User: The target is the lipopolysaccharide export system protein LptC.

Target sequence: MNRYIKWLVALAIGYALWSYWAAPHSGIQDSTDYQVVDGVHHSDQFMMTNLAPYAGEFRVLSKENYNLGREAELSPVDFALGWDRMADPAVYKQLSIRQSNRWYYWRYENAPPIPVNEISSQSANTHLIPATKAIAKQLAQIDQDNLIYLKGQLVEVKAQDGWTWRSSLSREDTGNGACELMLVEEVRVISKS

Starting binder sequence: VLWEAGNGNFKSPIEYYEHLLMFLEDELEYLREDPDSSEEDIEQTEEEIEIVIELLEEEIAKQ

This is the structural model for those sequences.
Amino acid sequence: MNRYIKWLVALAIGYALWSYWAAPHSGIQDSTDYQVVDGVHHSDQFMMTNLAPYAGEFRVLSKENYNLGREAELSPVDFALGWDRMADPAVYKQLSIRQSNRWYYWRYENAPPIPVNEISSQSANTHLIPATKAIAKQLAQIDQDNLIYLKGQLVEVKAQDGWTWRSSLSREDTGNGACELMLVEEVRVISKS
Amino acid sequence: VLWEAGNGNFKSPIEYYEHLLMFLEDELEYLREDPDSSEEDIEQTEEEIEIVIELLEEEIAKQ
Repeated sequence: MNRYIKWLVALAIGYALWSYWAAPHSGIQDSTDYQVVDGVHHSDQFMMTNLAPYAGEFRVLSKENYNLGREAELSPVDFALGWDRMADPAVYKQLSIRQSNRWYYWRYENAPPIPVNEISSQSANTHLIPATKAIAKQLAQIDQDNLIYLKGQLVEVKAQDGWTWRSSLSREDTGNGACELMLVEEVRVISKS
Repeated sequence: VLWEAGNGNFKSPIEYYEHLLMFLEDELEYLREDPDSSEEDIEQTEEEIEIVIELLEEEIAKQ
């Protein structure tokens, strides 16, 4: 019974996340004038285009701050996020988790606490772009082990010199867009642990 | 057990192992420079590098 209900909840959460991701998969349309979508930040240096809405409840498995370079000007922090079984401290605390160079890595010692494909499918490294200074302050106060709510947009960023940084939209995306790049419009701490 | 690169959409096993090898080489450099690291951690990382190199060579040979 509890296993059955857990599977139904996991499927519902996974469906909600994927339908949230899938709904507007065609983010950027090719046109002579870019459409500005609500919640997109831009400046003289950058244009951000919404690709897909993104929201959920996540365990912060690891946090890495970035202070230098153009990427850090946009995304001062990455979270390695876990959901479903990877949000359970009895599970993720059995893993060693590291972040380096805008990526995350994990290891177990003897046996995986859950199947390896579930570790991979229930966790992700996300580059976080705060929508406002208030959001930036909230993200800076979030630490490993916090359970949080995030809401915003997966984005593509373009600079005037042709530099681009594009979010992954699915597990089949390849190349430089392997991680999610999220414009964070809302964040809340659900629990500290 | 070996480190795994998290949620990454790599084009090939070769790309995956090259990426992981870069991480392990950075980790080894950090461990050698940190006075708090143990010799066991250094040796384990060196062994993981050798294993990943063998896996990478095996994948290259398949081409």

Every structure and binding outcome here comes from computational prediction rather than measurement.

What happens with G8K, N9D and F10Y in the binder?

Reply: Predicted affinity increases, and this becomes the best design so far. In the binder's loop, Gly8 only grazes target Trp103, whereas Lys8 hydrogen-bonds to target Ser120 and lies against Asn176 and Gly177. Position 9 leaves target Thr174 and, as aspartate, meets Ser168 and Ala178 and hydrogen-bonds to the Cys179 backbone. Tyr10 rests on target Trp103, as Phe10 does. The new polar contacts plausibly anchor the loop, but the pose also shifts, and no single replacement can be credited.

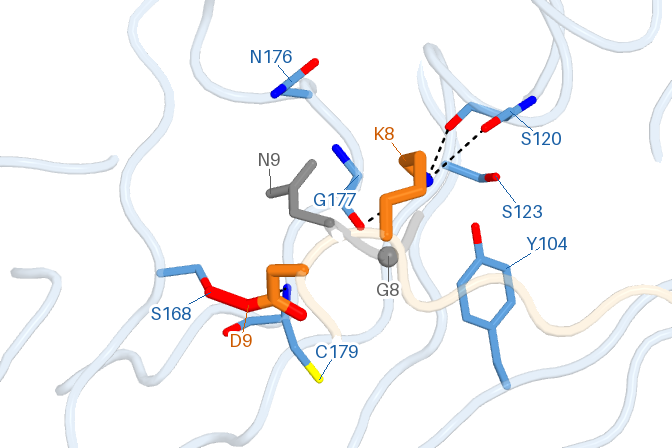
N9D and G8K near target Ser120, Ser168, Asn176 and Cys179, with old side chains gray, new ones orange and target residues blue. Throughout, dashed lines are the polar contacts of just the one model drawn; the text goes by what most predictions agree on, which may be fewer bonds.

User: With those carried forward, what do D9F and L20I do?

Reply: The modelled interface deteriorates sharply. Phe9 still touches target Ser168 and makes a backbone hydrogen bond with Ala178, but the bond to target Cys179 disappears, as does the one from binder Lys8 to target Ser120. In the first helix, Ile20 contacts target Tyr105 just as leucine does. A bulky ring may fit this polar pocket poorly, and both replacements are dropped.

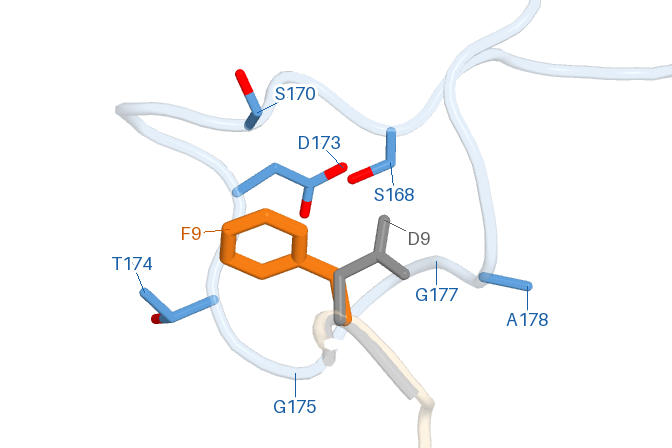
D9F near target Ser168, Ser170 and Ala178, with the old binder laid onto the new pose.

User: How about G6L with E15F?

Reply: Predicted affinity decreases greatly. Loop residue 6 keeps its backbone hydrogen bond with target Tyr104, and the leucine adds contact with Tyr104 and Ser120. Phe15, in the first helix, lies on target Trp103 like the glutamate before it. However, binder Lys8 loses its bond to target Ser120, perhaps because the leucine crowds that spot.

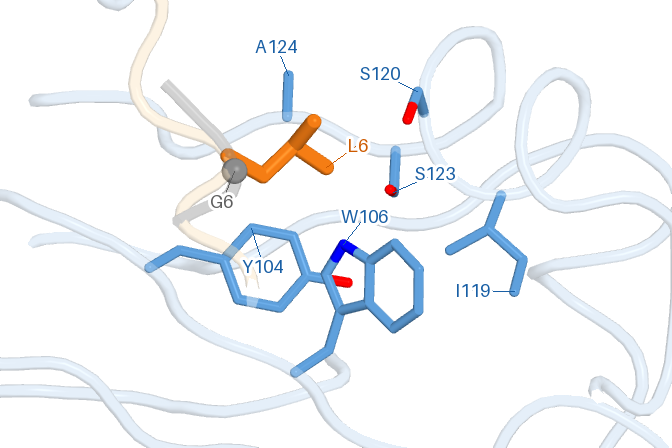
G6L beside target Tyr104 and Ser120.

User: And E4G with Q44E?

Reply: The modelled interface deteriorates so much that no reliable binding pose emerges. In the best design so far, loop residue Glu4 lies against target Trp106 and pairs with its backbone, while Gln44 in the second helix only brushes target Arg107. Glycine removes that side-chain contact and may leave the segment too flexible, though Q44E could contribute too.

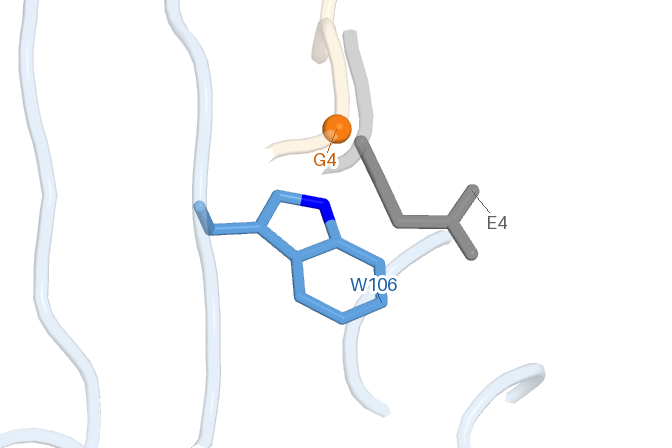
E4G near target Trp106, with the variant laid onto the earlier design's pose.

User: What comes of D9L and E27D?

Reply: A large decrease in predicted affinity. Leu9 touches target Asp173 in place of Ser168, Ala178 and Cys179, and binder Asn7 also loses target Cys179. Asp27 forms a salt bridge with target Arg98, which Glu27 hardly reaches, and binder Glu48 gains one with target Arg107. These apparently cannot compensate. As with phenylalanine, a hydrophobic side chain at position 9 cannot supply aspartate's hydrogen bond.

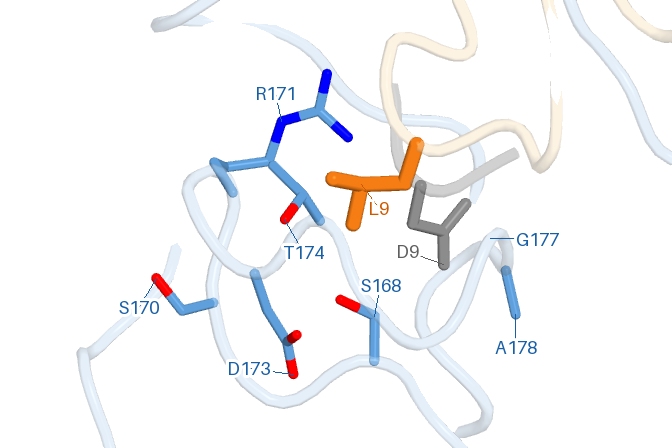
D9L near target Ser168, Asp173 and Ala178.

User: What about H19Y, F23W and E33D in the first helix?

Reply: The modelled interface deteriorates markedly. Tyr19 retains the histidine's contacts with target Trp103 and Tyr105, Trp23 retains the phenylalanine's with target Arg98 and Tyr105, and residue 33 has no stable contact either way. The pose shifts, possibly to accommodate the larger rings, but the contacts themselves do not explain the loss.

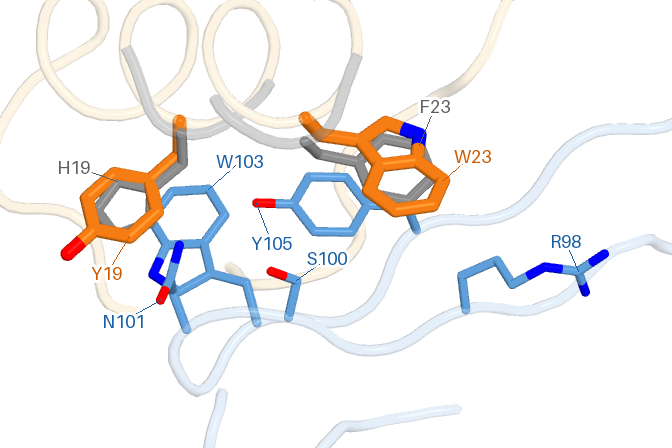
H19Y and F23W near target Arg98, Trp103 and Tyr105.

User: How does a variant with Y10I and E33S fare?

Reply: Its predicted affinity decreases steeply. Ile10 still touches target Trp103 and Ser33 makes no lasting contact, while binder Lys8 slips off target Gly177. A flat ring, whether phenylalanine or tyrosine, may sit against tryptophan better than a branched side chain does.

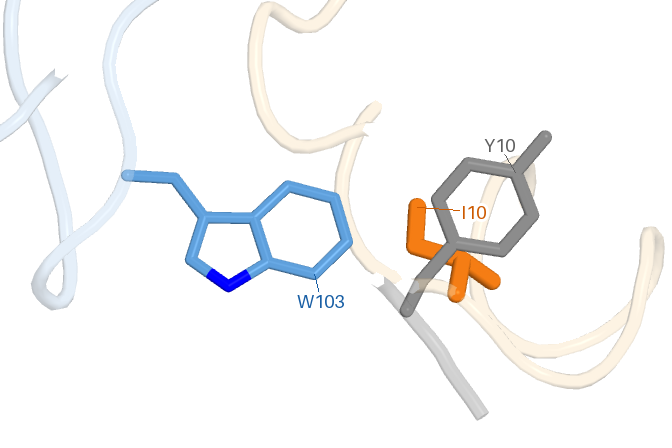
Y10I beside target Trp103.

User: What is the effect of E4I and Y30R?

Reply: The modelled interface improves, making this the best design so far. Ile4 preserves the backbone hydrogen bond and side-chain contact with target Trp106. Isoleucine favors an extended backbone and is hydrophobic, which may suit that site. In the first helix, Tyr30 has no steady partner, and Arg30 comes close to target Arg98, a pairing that would normally repel. The pose shifts, and the contacts do not settle which replacement helps.

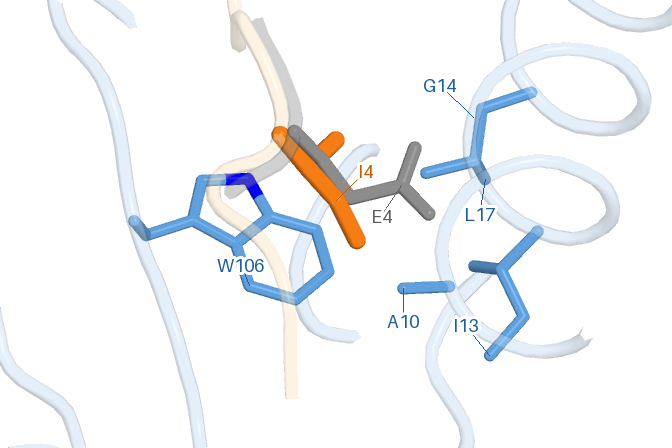
E4I near target Trp106, Ile13 and Leu17, with the old binder laid onto the new pose.

User: On that new background, what do E27G, E48R and L55M give?

Reply: Predicted affinity decreases heavily, and the pose shifts. Residue 27 loses its faint contact with target Arg98, while residues 48 and 55 in the second helix have no stable target contact before or after. The contacts explain little, although glycine may weaken the first helix, and the variant sheds negative charge on a binder facing target arginines.

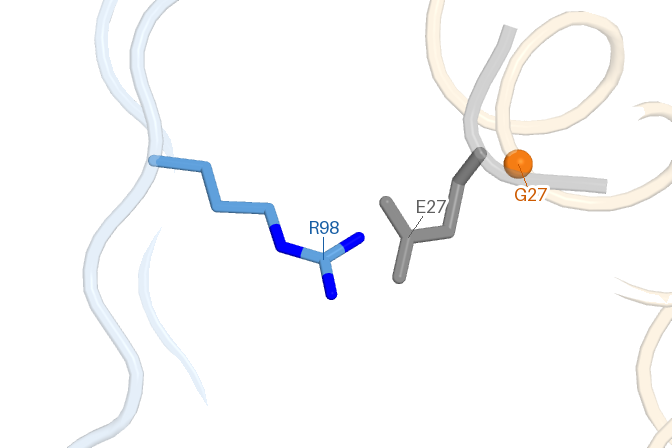
E27G near target Arg98.

User: And Y16S with F23N?

Reply: The modelled interface deteriorates drastically, leaving no dependable pose. In the best design so far, Tyr16 lies against target Trp103, and Phe23 against target Arg98 and Tyr105. Small polar residues probably cannot replace the broad surfaces that these rings give the first helix.

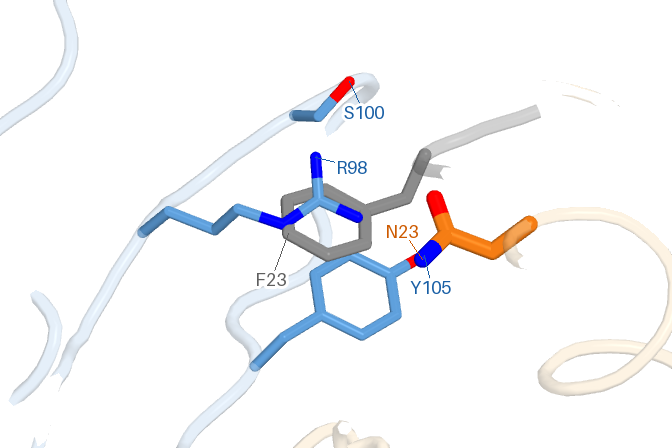
F23N near target Arg98, Ser100 and Tyr105.

User: What happens with Y17L and E47D?

Reply: Predicted affinity is essentially unchanged, so the best design so far stays as it is. Neither original residue has a steady target contact. Leu17 skims target Ile13 and Asp47 touches target Met1, and these peripheral contacts seem to add little.

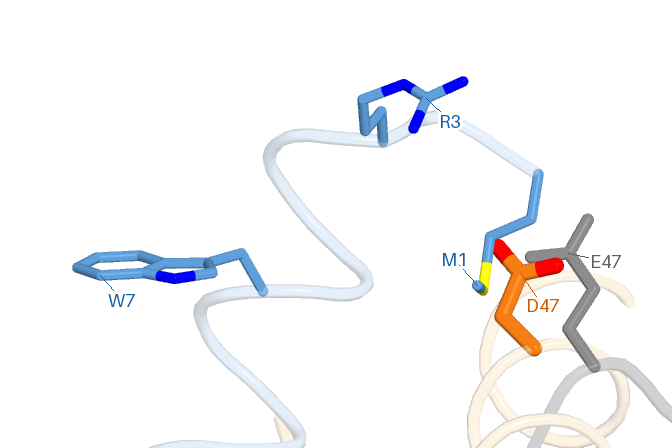
E47D near target Met1, Arg3 and Trp7.

User: How about I4V and E15K?

Reply: The modelled interface deteriorates. Val4 keeps both kinds of contact with target Trp106, but Lys15 only grazes target Trp103, where glutamate rests against it. Binder Asn7 loses target Cys179, and binder Lys8 trades target Gly177 for Arg171. Either the smaller side chain at 4 or the reversed charge at 15 could be unsettling the loop.

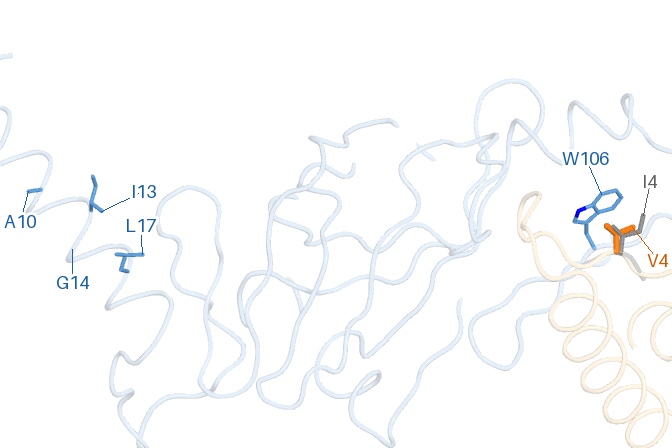
I4V near target Trp106, Ile13 and Leu17.

User: What do E15W and E48D do?

Reply: Predicted affinity decreases substantially. Trp15 takes over the contact with target Trp103, but the pose shifts, binder Tyr10 loses that same tryptophan, and binder Asn7 loses target Cys179. Residue 48 has no steady contact in either form. The large ring may displace its neighbors, and phenylalanine, lysine and tryptophan at 15 all appear in poorer variants.

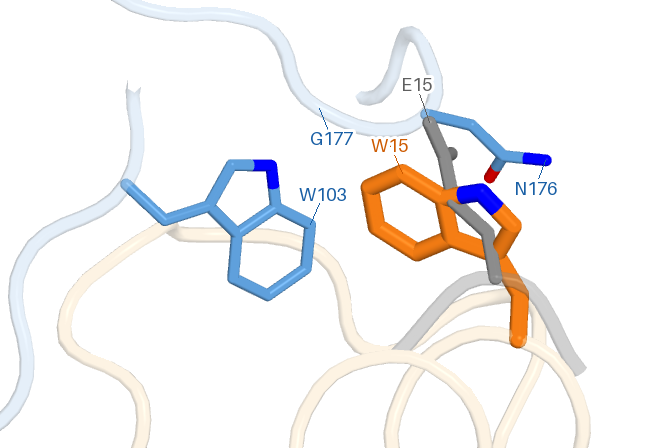
E15W near target Trp103, Asn176 and Gly177.

User: What if G6L is paired with H19A?

Reply: The modelled interface deteriorates severely. This time residue 6 loses its backbone hydrogen bond with target Tyr104. Ala19 scarcely reaches target Tyr105, whereas histidine hydrogen-bonds with it and lies on Trp103. The pose shifts, and binder Glu15 also leaves target Trp103. Both G6L variants fare badly, suggesting little room at position 6, though neither isolates it.

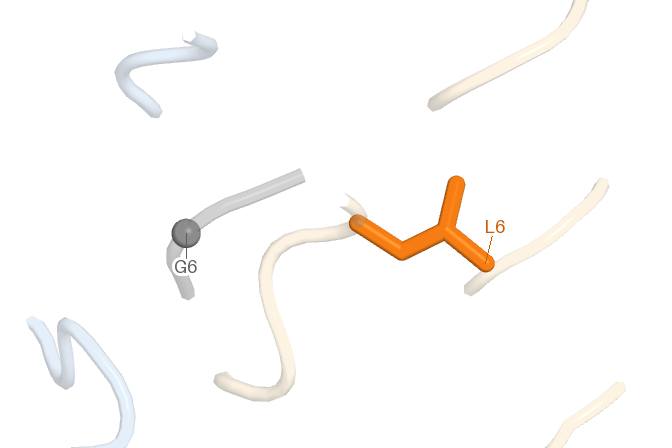
G6L with the old binder laid onto the new pose and no target residue close enough to be drawn.

User: And N7L with L20Q?

Reply: There is a large decrease in predicted affinity. Leu7 still touches target Trp103 and Cys179 and adds Ala178, but lacks asparagine's hydrogen bond to the target Tyr104 backbone. Gln20 hardly meets target Tyr105, which leucine lies against. The pose shifts, and binder Lys8 leaves target Gly177. The lost polar anchor and the weakened hydrophobic contact may both matter.

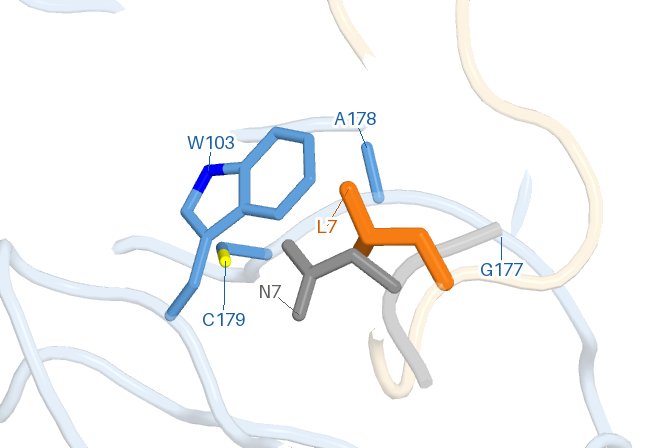
N7L near target Trp103, Ala178 and Cys179, with the old binder laid onto the new pose.

User: What comes of E25Y and D26E?

Reply: Predicted affinity increases, and both replacements are kept. In the first helix, Asp26 only brushes target Ser100, while Glu26, one carbon longer, hydrogen-bonds to target Ser100 and Asn101. Residue 25 has no stable target contact before or after. The extra reach is a plausible explanation, although E25Y could act indirectly.

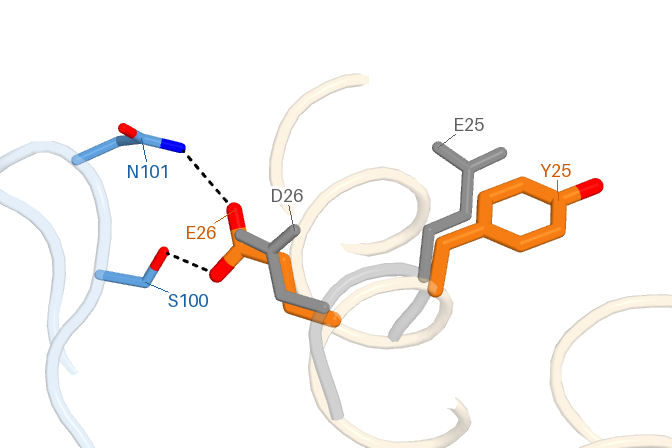
D26E and E25Y, with target Ser100 and Asn101.

User: Which design is best overall, and what does this target want from a binder?

Reply: That last variant is best, carrying E4I, G8K, N9D, F10Y, E25Y, D26E and Y30R. Its modelled interface is confidently predicted and greatly improved over the start.

Final binder sequence: VLWIAGNKDYKSPIEYYEHLLMFLYEELERLREDPDSSEEDIEQTEEEIEIVIELLEEEIAKQ

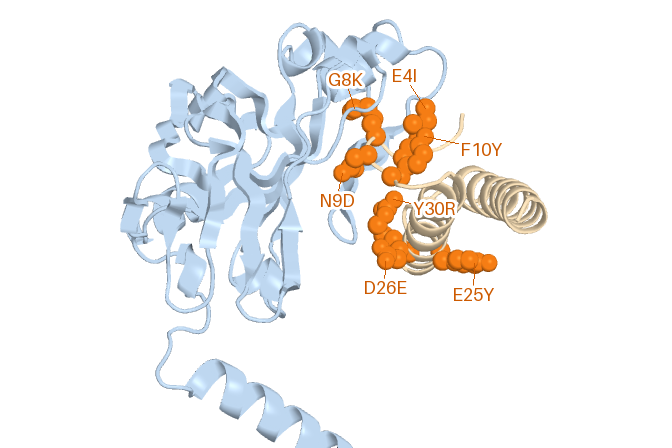
The whole final complex, with the target pale blue, the binder pale orange and side chains that differ from the start as orange spheres.

The predictions favor an extended binder segment running along the target strand from Trp103 to Arg107. Binder Trp3 lies across target Arg98, Tyr105 and their neighbors, while Ile4 and Gly6 pair with the target backbone at Trp106 and Tyr104. The following loop does best with hydrogen-bonding side chains: Asn7 toward target Tyr104, Lys8 toward target Ser120, and a small polar Asp9 beside target Ala178.

Around target Trp103, Tyr105 and Arg98, the predictions favor binder rings at 10, 16, 19 and 23, with Glu15 and hydrophobic Leu20. Along the helix edge, binder Glu26 reaches target Ser100 and Asn101, and binder Glu27 forms a salt bridge with target Arg98 in the final model.

They disfavor glycine at binder position 4 or 27, bulk at 6, hydrophobic residues at 7 or 9, aromatic or positive residues at 15, and either enlarging or removing the rings at 19 and 23. Since every variant combines replacements, these single-position preferences remain inferences.